Reading a series of nanobody variants against CspA

The target is the bacterial cold shock-like protein CspA.

Target sequence: MSNQREFGIVKWFNNDKGFGFISPEAGGKDLFAHYSEISGSGHRSLEENQRVSYIAAAGQKGPQATAIEVA

Starting nanobody, numbered sequentially along the chain and not by an antibody scheme: QLQLVESGGGLVQPGGSLRLSCEASGFTFGFTITGWYRQAPGKQRELVAFIMDDGSTGYADSVKGRFTISRDNAKNTVYLQMNSLRPEDTAIYYCAKDVITYVGRSWIVTEYWGKGTPVTVSS

This is the structural model for those sequences.
């Protein structure tokens, strides 16, 4: 269940600090996104309103996006 | 409130080493990401290295293999060991801590910066 890929829109991402938040297309809680979770090499940045896919996780620190891919 | 104080900067010859320290004082809730940043005159500020509460770290490509970020939780201090320094490492180095909390179904991010510590690498 939590292993399904979902789609979301980057709400904002601070490229200097390497983190931001993703809004799920299906609605619900924003997810924390860190650049270390961006799959695929080399592309360690995200832009506001960019569509991405990810696997949602209920982490100890709150909802987070893992295995993030630019859609 | 959290205060960050950097130290350890200075003048060093190419090939030399410096260890920067970022001591935090005060109180926060949430998980944290601590980063070292640098800004040379006329250039954009860039992330050099980060360390997260779970111990994971990362580095800018330009410093991999030469710089090491580490943490001493007992002293509430994050270090940047800079080895094999080059003139292009000359910059003001800043420590920043982002405190990230999920509360009330919302994310709250609070950012803290130190004043910076200058590093000059020159023969």
């Amino acid at each position: 269940m939590s292993n399904q890929r979902e789609f979301g829109i980057v709400k904002w991402f601070n490229n200097d600090k390497g983190f931001g938040f993703i809004s799920p297309e299906a609605g619900g809680k924003d997810l924390f996104a860190h650049y270390s979770e961006i799959s695929g090499s080399g592309h360690r940045s995200l832009e506001e309103n960019q569509r991405v896919s990810y696997i949602a996780a209920a982490g100890q620190k709150g909802p987070q996006a893992t295995a993030i891919e630019v859609a | 409130q959290l205060q960050l104080v950097e130290s350890g900067g200075g003048l060093v010859q190419p090939g030399g080493s410096l260890r920067l320290s970022c001591e935090a004082s005060g109180f926060t809730f949430g998980f944290t990401i601590t980063g070292w940043y640098r800004q040379a005159p006329g250039k954009q500020r860039e992330l050099v290295a980060f360390i997260m509460d779970d111990g994971s770290t990362g580095y800018a490509d330009s410093v991999k293999g030469r710089f090491t970020i580490s943490r001493d939780n007992a002293k509430n201090t994050v270090y940047l060991q800079m080895n094999s320094l080059r003139p292009e490492d000359t910059a003001i180095y800043y420590c920043a801590k982002d405190v990230i909390t999920y509360v009330g179904r919302s994310w709250i991010v609070t950012e803290y910066w130190g004043k910076g510590t200058p590093v000059t690498v020159s023969s």

All structures here are computed, and each change in binding reflects a model's judgment of the predicted interface, not a measurement.

1. The binder's Arg105, in CDR3, lies against the target's Lys29, one positive charge beside another. Can you tell me whether Arg105Lys is predicted to bind more tightly or more loosely than the starting design, our template? Neither; it is expected to bind about as well, and the template stays. The lysine makes no lasting contact with the target, so it may shed both the repulsion and the packing, for little net change.

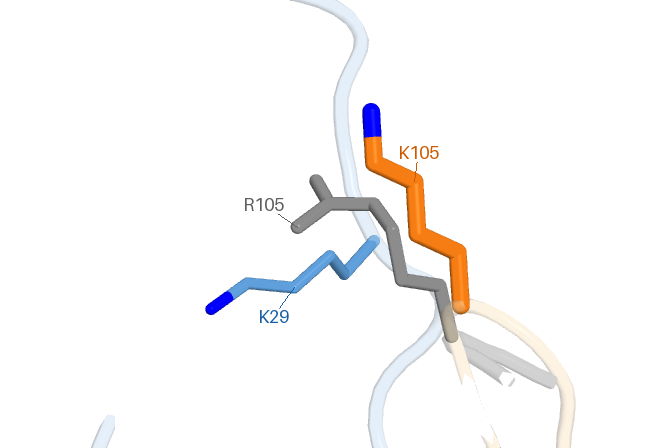
Arg105Lys beside the target's Lys29, with the old side chain in gray, the new one in orange and the target in blue. These views use one predicted model apiece and draw its polar contacts as dashes; the description keeps to bonds found in a majority of the models.

2. Ile100, also in CDR3, rests on the target's Phe19 and Phe32. Should we expect Ile100Leu to keep, gain or lose binding? It is likely to keep it, and the template is unchanged. Leucine touches the target's Phe21 and Phe32, while the binder's Arg105 and Trp107 gain hydrogen bonds to the target backbone. Exchanging one aromatic neighbor for another seems an even trade in this setting.

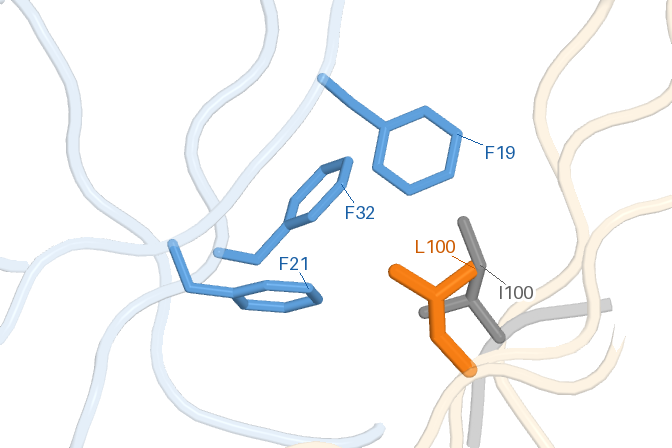
Ile100Leu with the target's Phe19, Phe21 and Phe32.

3. Tyr59, in CDR2, has no persistent contact with CspA. True or false: Tyr59Ile would boost the predicted affinity? False; the computed affinity stays level, and tyrosine is retained. Isoleucine does not engage the target either, which probably explains why removing the ring and its hydroxyl matters so little.

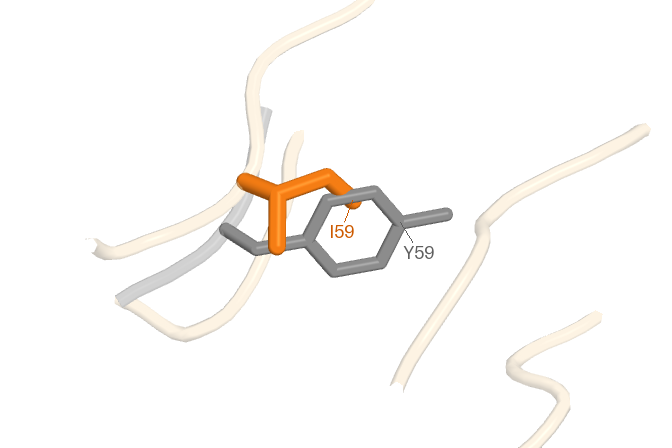
Tyr59Ile, with no target residue near enough to be drawn.

4. Trp107, in CDR3, lies against the target's Phe21, Asp30, Phe32, Gly62 and Pro63, and donates a hydrogen bond to the backbone of Asp30. Does Trp107Ile leave the modelled affinity intact? No, it drops sharply, and the template keeps tryptophan. The model finds no convincing placement for this variant, so we have no new contacts to read. A short, branched side chain presumably cannot cover the same surface, and it has no hydrogen bond donor.

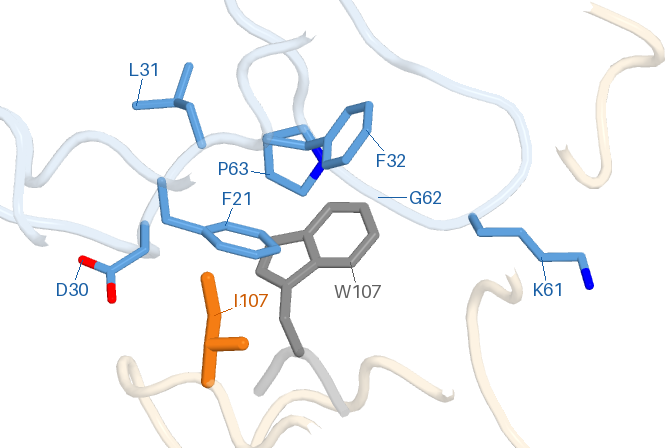
Trp107Ile amid target residues including Phe21, Asp30, Phe32 and Pro63.

5. Return to the binder's Tyr59, which has no steady partner on the target. For predicted binding, is Tyr59Leu an upgrade or a downgrade? Neither; it is a sideways move and is not carried forward. Leucine, like isoleucine, finds nothing to hold, and together they suggest that this position lies outside the working interface.

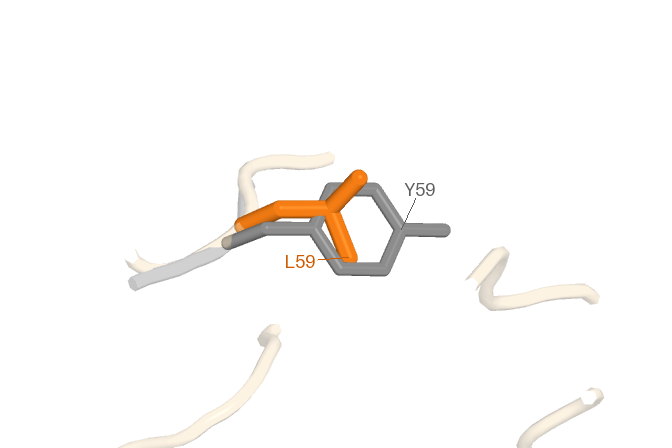
Tyr59Leu, with no target residue within drawing distance.

6. The binder's Arg105 still sits against the like charge of the target's Lys29. Would you expect Arg105Glu to bind more tightly or more loosely than the template? More tightly, the model predicts, and this variant becomes the template. Glutamate keeps the contact with Lys29 and forms a salt bridge to it. Elsewhere, the binder's Phe31 reaches the target's Gln64 and its Met52 reaches Gly18 and Tyr35, while its Phe50 leaves His34. Since lysine at 105 brings no benefit, turning repulsion into attraction is the likely reason.

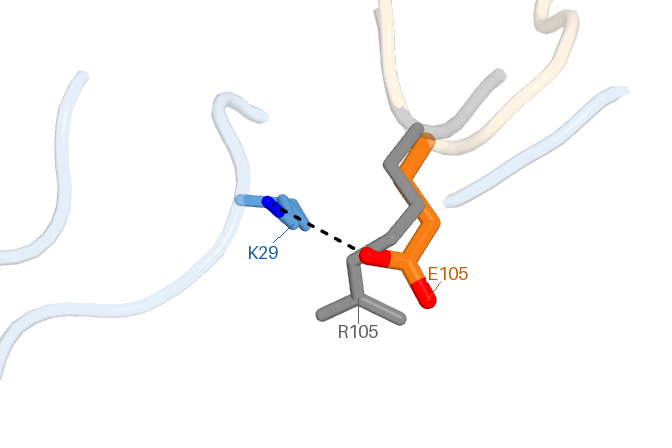
Arg105Glu beside the target's Lys29.

7. In the new template, Ile33 of CDR1 touches the target's Phe19. Is Ile33Leu expected to keep, gain or lose binding? It is likely to keep it, so isoleucine stays. Leucine touches both Phe19 and Lys17 of the target, and the binder's Tyr37 gains a hydrogen bond to that lysine. Against this, the binder's Met52 and Asp98 give up some packing, and the gains and losses may simply cancel.

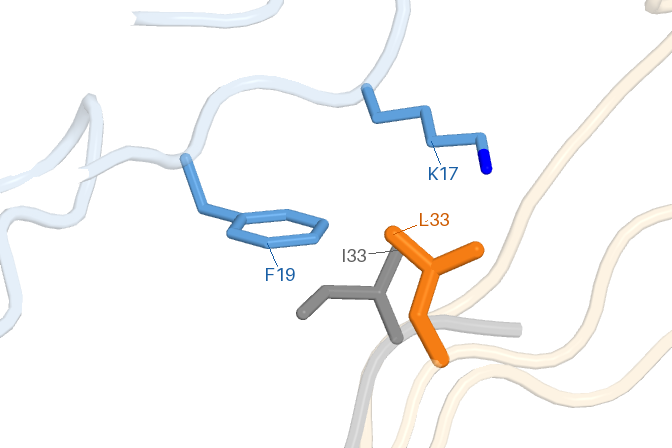
Ile33Leu with the target's Lys17 and Phe19.

8. With Glu105 in place, the binder's Ile100 spans the target's Phe19, Phe21 and Phe32. True or false: Ile100Leu would now raise the computed affinity? False; it goes down, and the mutation is set aside. Leucine holds Phe21 and Phe32 but misses Phe19, and other contacts rearrange, with the binder's Phe31 leaving the target's Gln64. Why is the same mutation neutral in variant 2? Plausibly because there it swaps one ring for another, whereas here isoleucine already reaches Phe21 and the loss of Phe19 goes unrepaid.

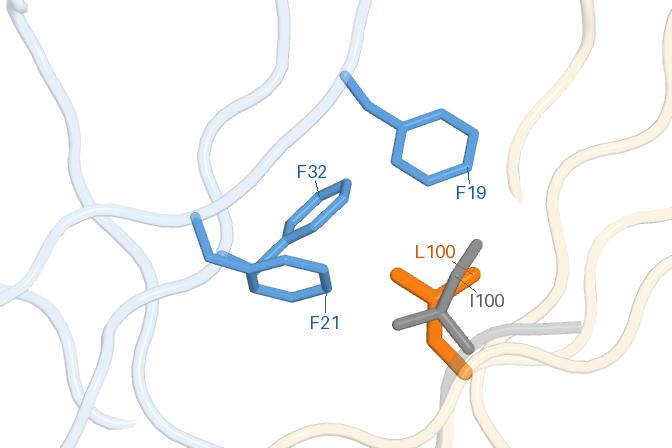
Ile100Leu among the target's Phe19, Phe21 and Phe32.

9. The binder's Trp107 still covers the target's Phe21, Asp30, Phe32, Gly62 and Pro63. Does predicted affinity survive Trp107Ser intact? No, it drops, and the template stands. Serine touches Phe21 and hydrogen bonds to Asp30 through both its backbone and its side chain. The binder shifts on the target, bringing its Ile33 and Met52 against the target's Phe32. These adjustments apparently make up only part of what the large ring provides.

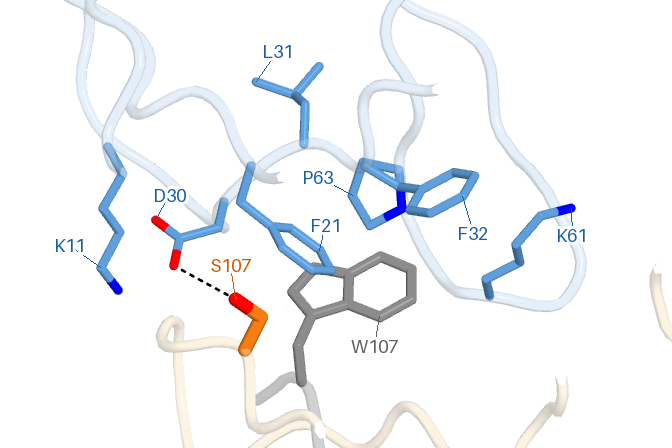
Trp107Ser with target residues including Phe21, Asp30 and Phe32.

10. Tyr102, in CDR3, leans on a target loop at Gly62 and Pro63. Is Tyr102Val an upgrade or a downgrade for modelled binding? A large downgrade, and tyrosine stays. Valine makes no stable contact, and the binder's Glu105, Val109 and Leu47 lose their packing against the target's Lys29, Phe21 and Asp16, respectively. Valine is probably too short to reach the loop, and its branching close to the backbone may also unsettle CDR3.

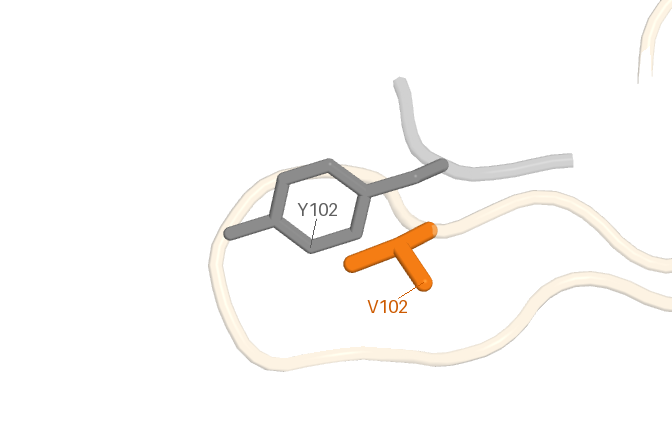
Tyr102Val, with the old binder laid onto the new pose and no target residue close enough to be drawn.

11. Consider Trp107 again, stretched from the target's Phe21 and Phe32 to Gly62 and Pro63 and bonded to Asp30. Would you say Trp107Met binds more tightly or more loosely? Far more loosely, by prediction, and it is not adopted. Methionine touches the target's Phe21, Asp30, Leu31 and Phe32, and its backbone bonds to Asp30, but Gly62 and Pro63 are lost along with the ring's hydrogen bond. A hydrophobic side chain alone seems insufficient here. The contacts do not settle why serine suffers less than methionine or isoleucine.

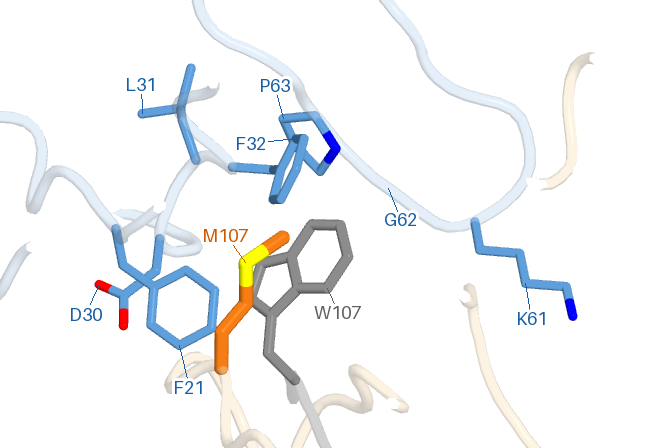
Trp107Met with target residues including Phe21, Asp30, Leu31 and Phe32.

12. The binder's Ile100 sits among the rings of the target's Phe19, Phe21 and Phe32. Is Ile100Tyr expected to keep, gain or lose binding? It is likely to lose a great deal, and the template keeps isoleucine. No reliable arrangement of the complex emerges, so any explanation is tentative. The space may be too tight for a rigid ring with a polar hydroxyl.

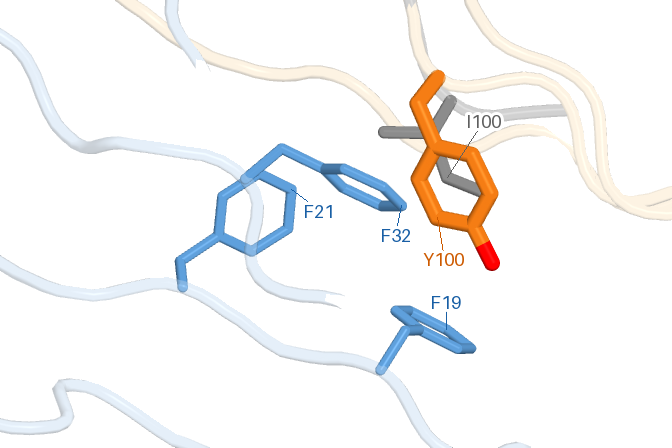
Ile100Tyr with the target's Phe19, Phe21 and Phe32.

13. Ser56, in CDR2, only grazes the target's Tyr35 and Ser36. True or false: Ser56Ala would improve the predicted affinity? False; it stays level, and serine remains. Alanine settles against Tyr35, but a methyl group at the edge of the interface probably buries too little surface to matter.

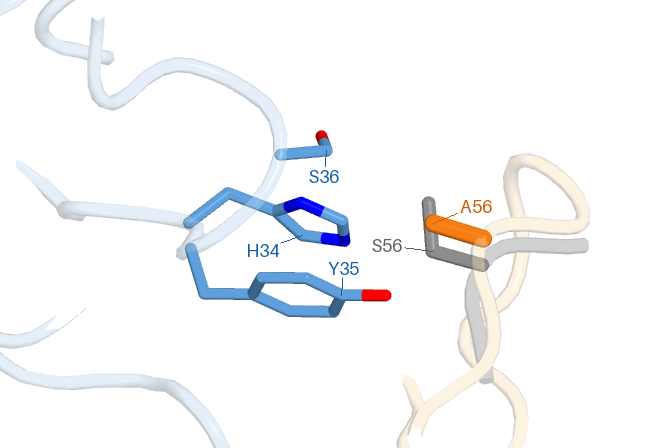
Ser56Ala near the target's His34, Tyr35 and Ser36.

14. The binder's Ile33 contacts the target's Phe19. Does Ile33Val leave the computed affinity intact? Yes, it does, and the template is unchanged. Valine touches the same ring, which suggests that isoleucine's extra carbon contributes little at this spot.

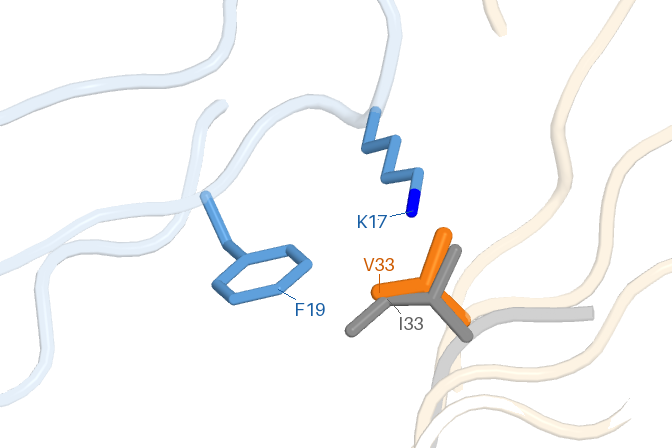
Ile33Val with the target's Lys17 and Phe19.

15. Met52, in CDR2, lies along the target's Gly18, His34 and Tyr35. For predicted binding, is Met52Trp an upgrade or a downgrade? An upgrade, and Trp52 joins Glu105 in the template. Tryptophan presses against the target's Phe19, Phe32 and His34 and hydrogen bonds to the backbone of Lys17. The binder's Ile33 and Tyr37 also engage that lysine, while its Phe50 and Asp98 lose some packing. The gain plausibly comes from laying a broad ring on an aromatic surface while giving the ring's NH a partner.

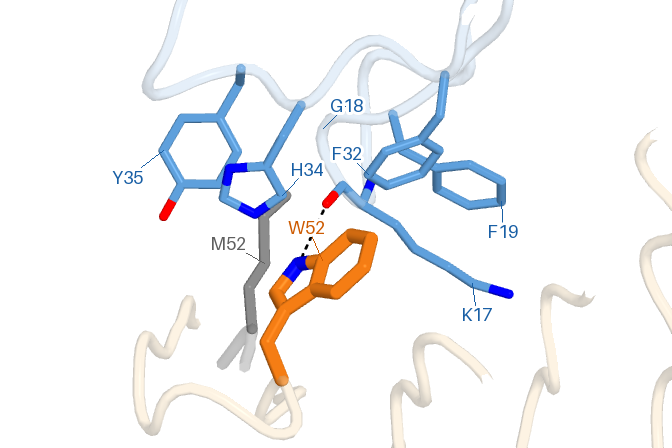
Met52Trp with target residues including Lys17, Phe19, Phe32 and His34.

16. The binder's Tyr102 now touches the target's Lys29 as well as Gly62 and Pro63. Can you tell me whether Tyr102Arg should bind more tightly or more loosely than this template? More loosely, according to the model, so tyrosine is kept. Arginine reaches Lys29 and Pro63 and hydrogen bonds to the backbone of the target's Asp30. However, it loses Gly62 and brings a positive charge close to Lys29, costs that probably outweigh the new bond.

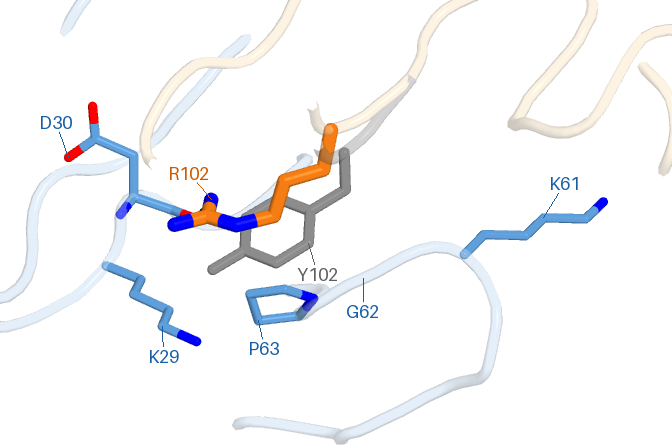
Tyr102Arg with target residues including Lys29, Asp30 and Pro63.

17. With Trp52 present, the binder's Ile33 touches the target's Lys17 and Phe19. Do you expect Ile33Phe to keep, gain or lose binding? It is predicted to gain, and this variant becomes the template. Phenylalanine itself rests only on Lys17. Around it, the binder's Phe29 meets the target's Gln60 and its Phe50 and Ser56 meet Tyr35, while its Tyr37 and Phe50 lose interactions with Lys17 and its Val109 leaves Trp12. Leucine and valine are neutral here on an earlier template, so the larger ring may help by reseating nearby loops, though its own contacts do not explain the gain.

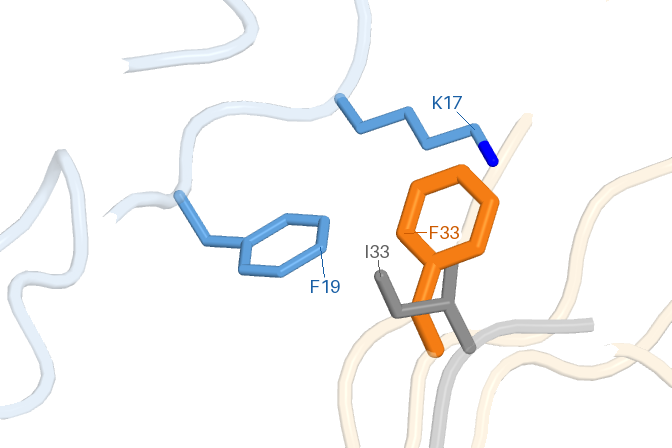
Ile33Phe with the target's Lys17 and Phe19.

18. The binder's Tyr102 continues to lie against the target's Lys29, Gly62 and Pro63. True or false: Tyr102Leu would boost the modelled affinity? False; it stays level, and the template keeps tyrosine. Leucine merely brushes those residues and the target's Lys61, and the binder's Val109 loses touch with the target's Phe21. A ring is apparently not essential here. Leucine's longer reach may be why it fares better than valine, but the templates differ, and such faint contacts leave the question open.

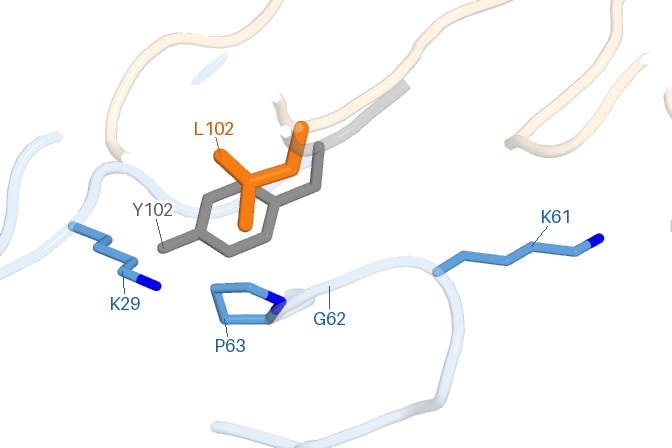
Tyr102Leu near the target's Lys29, Lys61, Gly62 and Pro63.

The best design overall is variant 17, which carries Ile33Phe, Met52Trp and Arg105Glu. It is predicted to bind far better than the start, and its interface is modelled with confidence.

Final sequence: QLQLVESGGGLVQPGGSLRLSCEASGFTFGFTFTGWYRQAPGKQRELVAFIWDDGSTGYADSVKGRFTISRDNAKNTVYLQMNSLRPEDTAIYYCAKDVITYVGESWIVTEYWGKGTPVTVSS

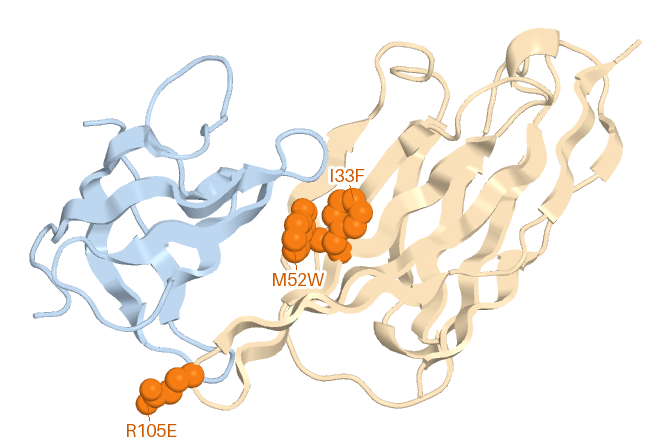
The whole final complex, with the target in pale blue, the binder in pale orange and the side chains that differ from the start as orange spheres.

So what does CspA want from a binder? The predictions favor well-fitted cover for its aromatic patch of Phe19, Phe21 and Phe32. On the binder, that means tryptophan at 107 and at 52, each pairing broad packing with a hydrogen bond to the target backbone, and isoleucine at 100, supported by Val109. They also favor phenylalanine at 33, against the target's Lys17, and tyrosine at 102, against its Gly62 and Pro63, although leucine serves about as well at 102 in the final design.

Around that patch, the predictions favor acidic partners for the target's lysines. In the final model, the binder's Asp98 and Glu111 pair with Lys17, and its Asp53 with Lys61. Glutamate is also preferred at 105, though its salt bridge to the target's Lys29 is not among the final model's steady contacts.

The predictions argue against putting positive charge near Lys29, replacing the binder's Trp107 with a smaller residue, shortening position 102 to valine, or exchanging Ile100 for tyrosine or, once Glu105 is present, even leucine. The mutations tried at binder positions 56 and 59 make little predicted difference.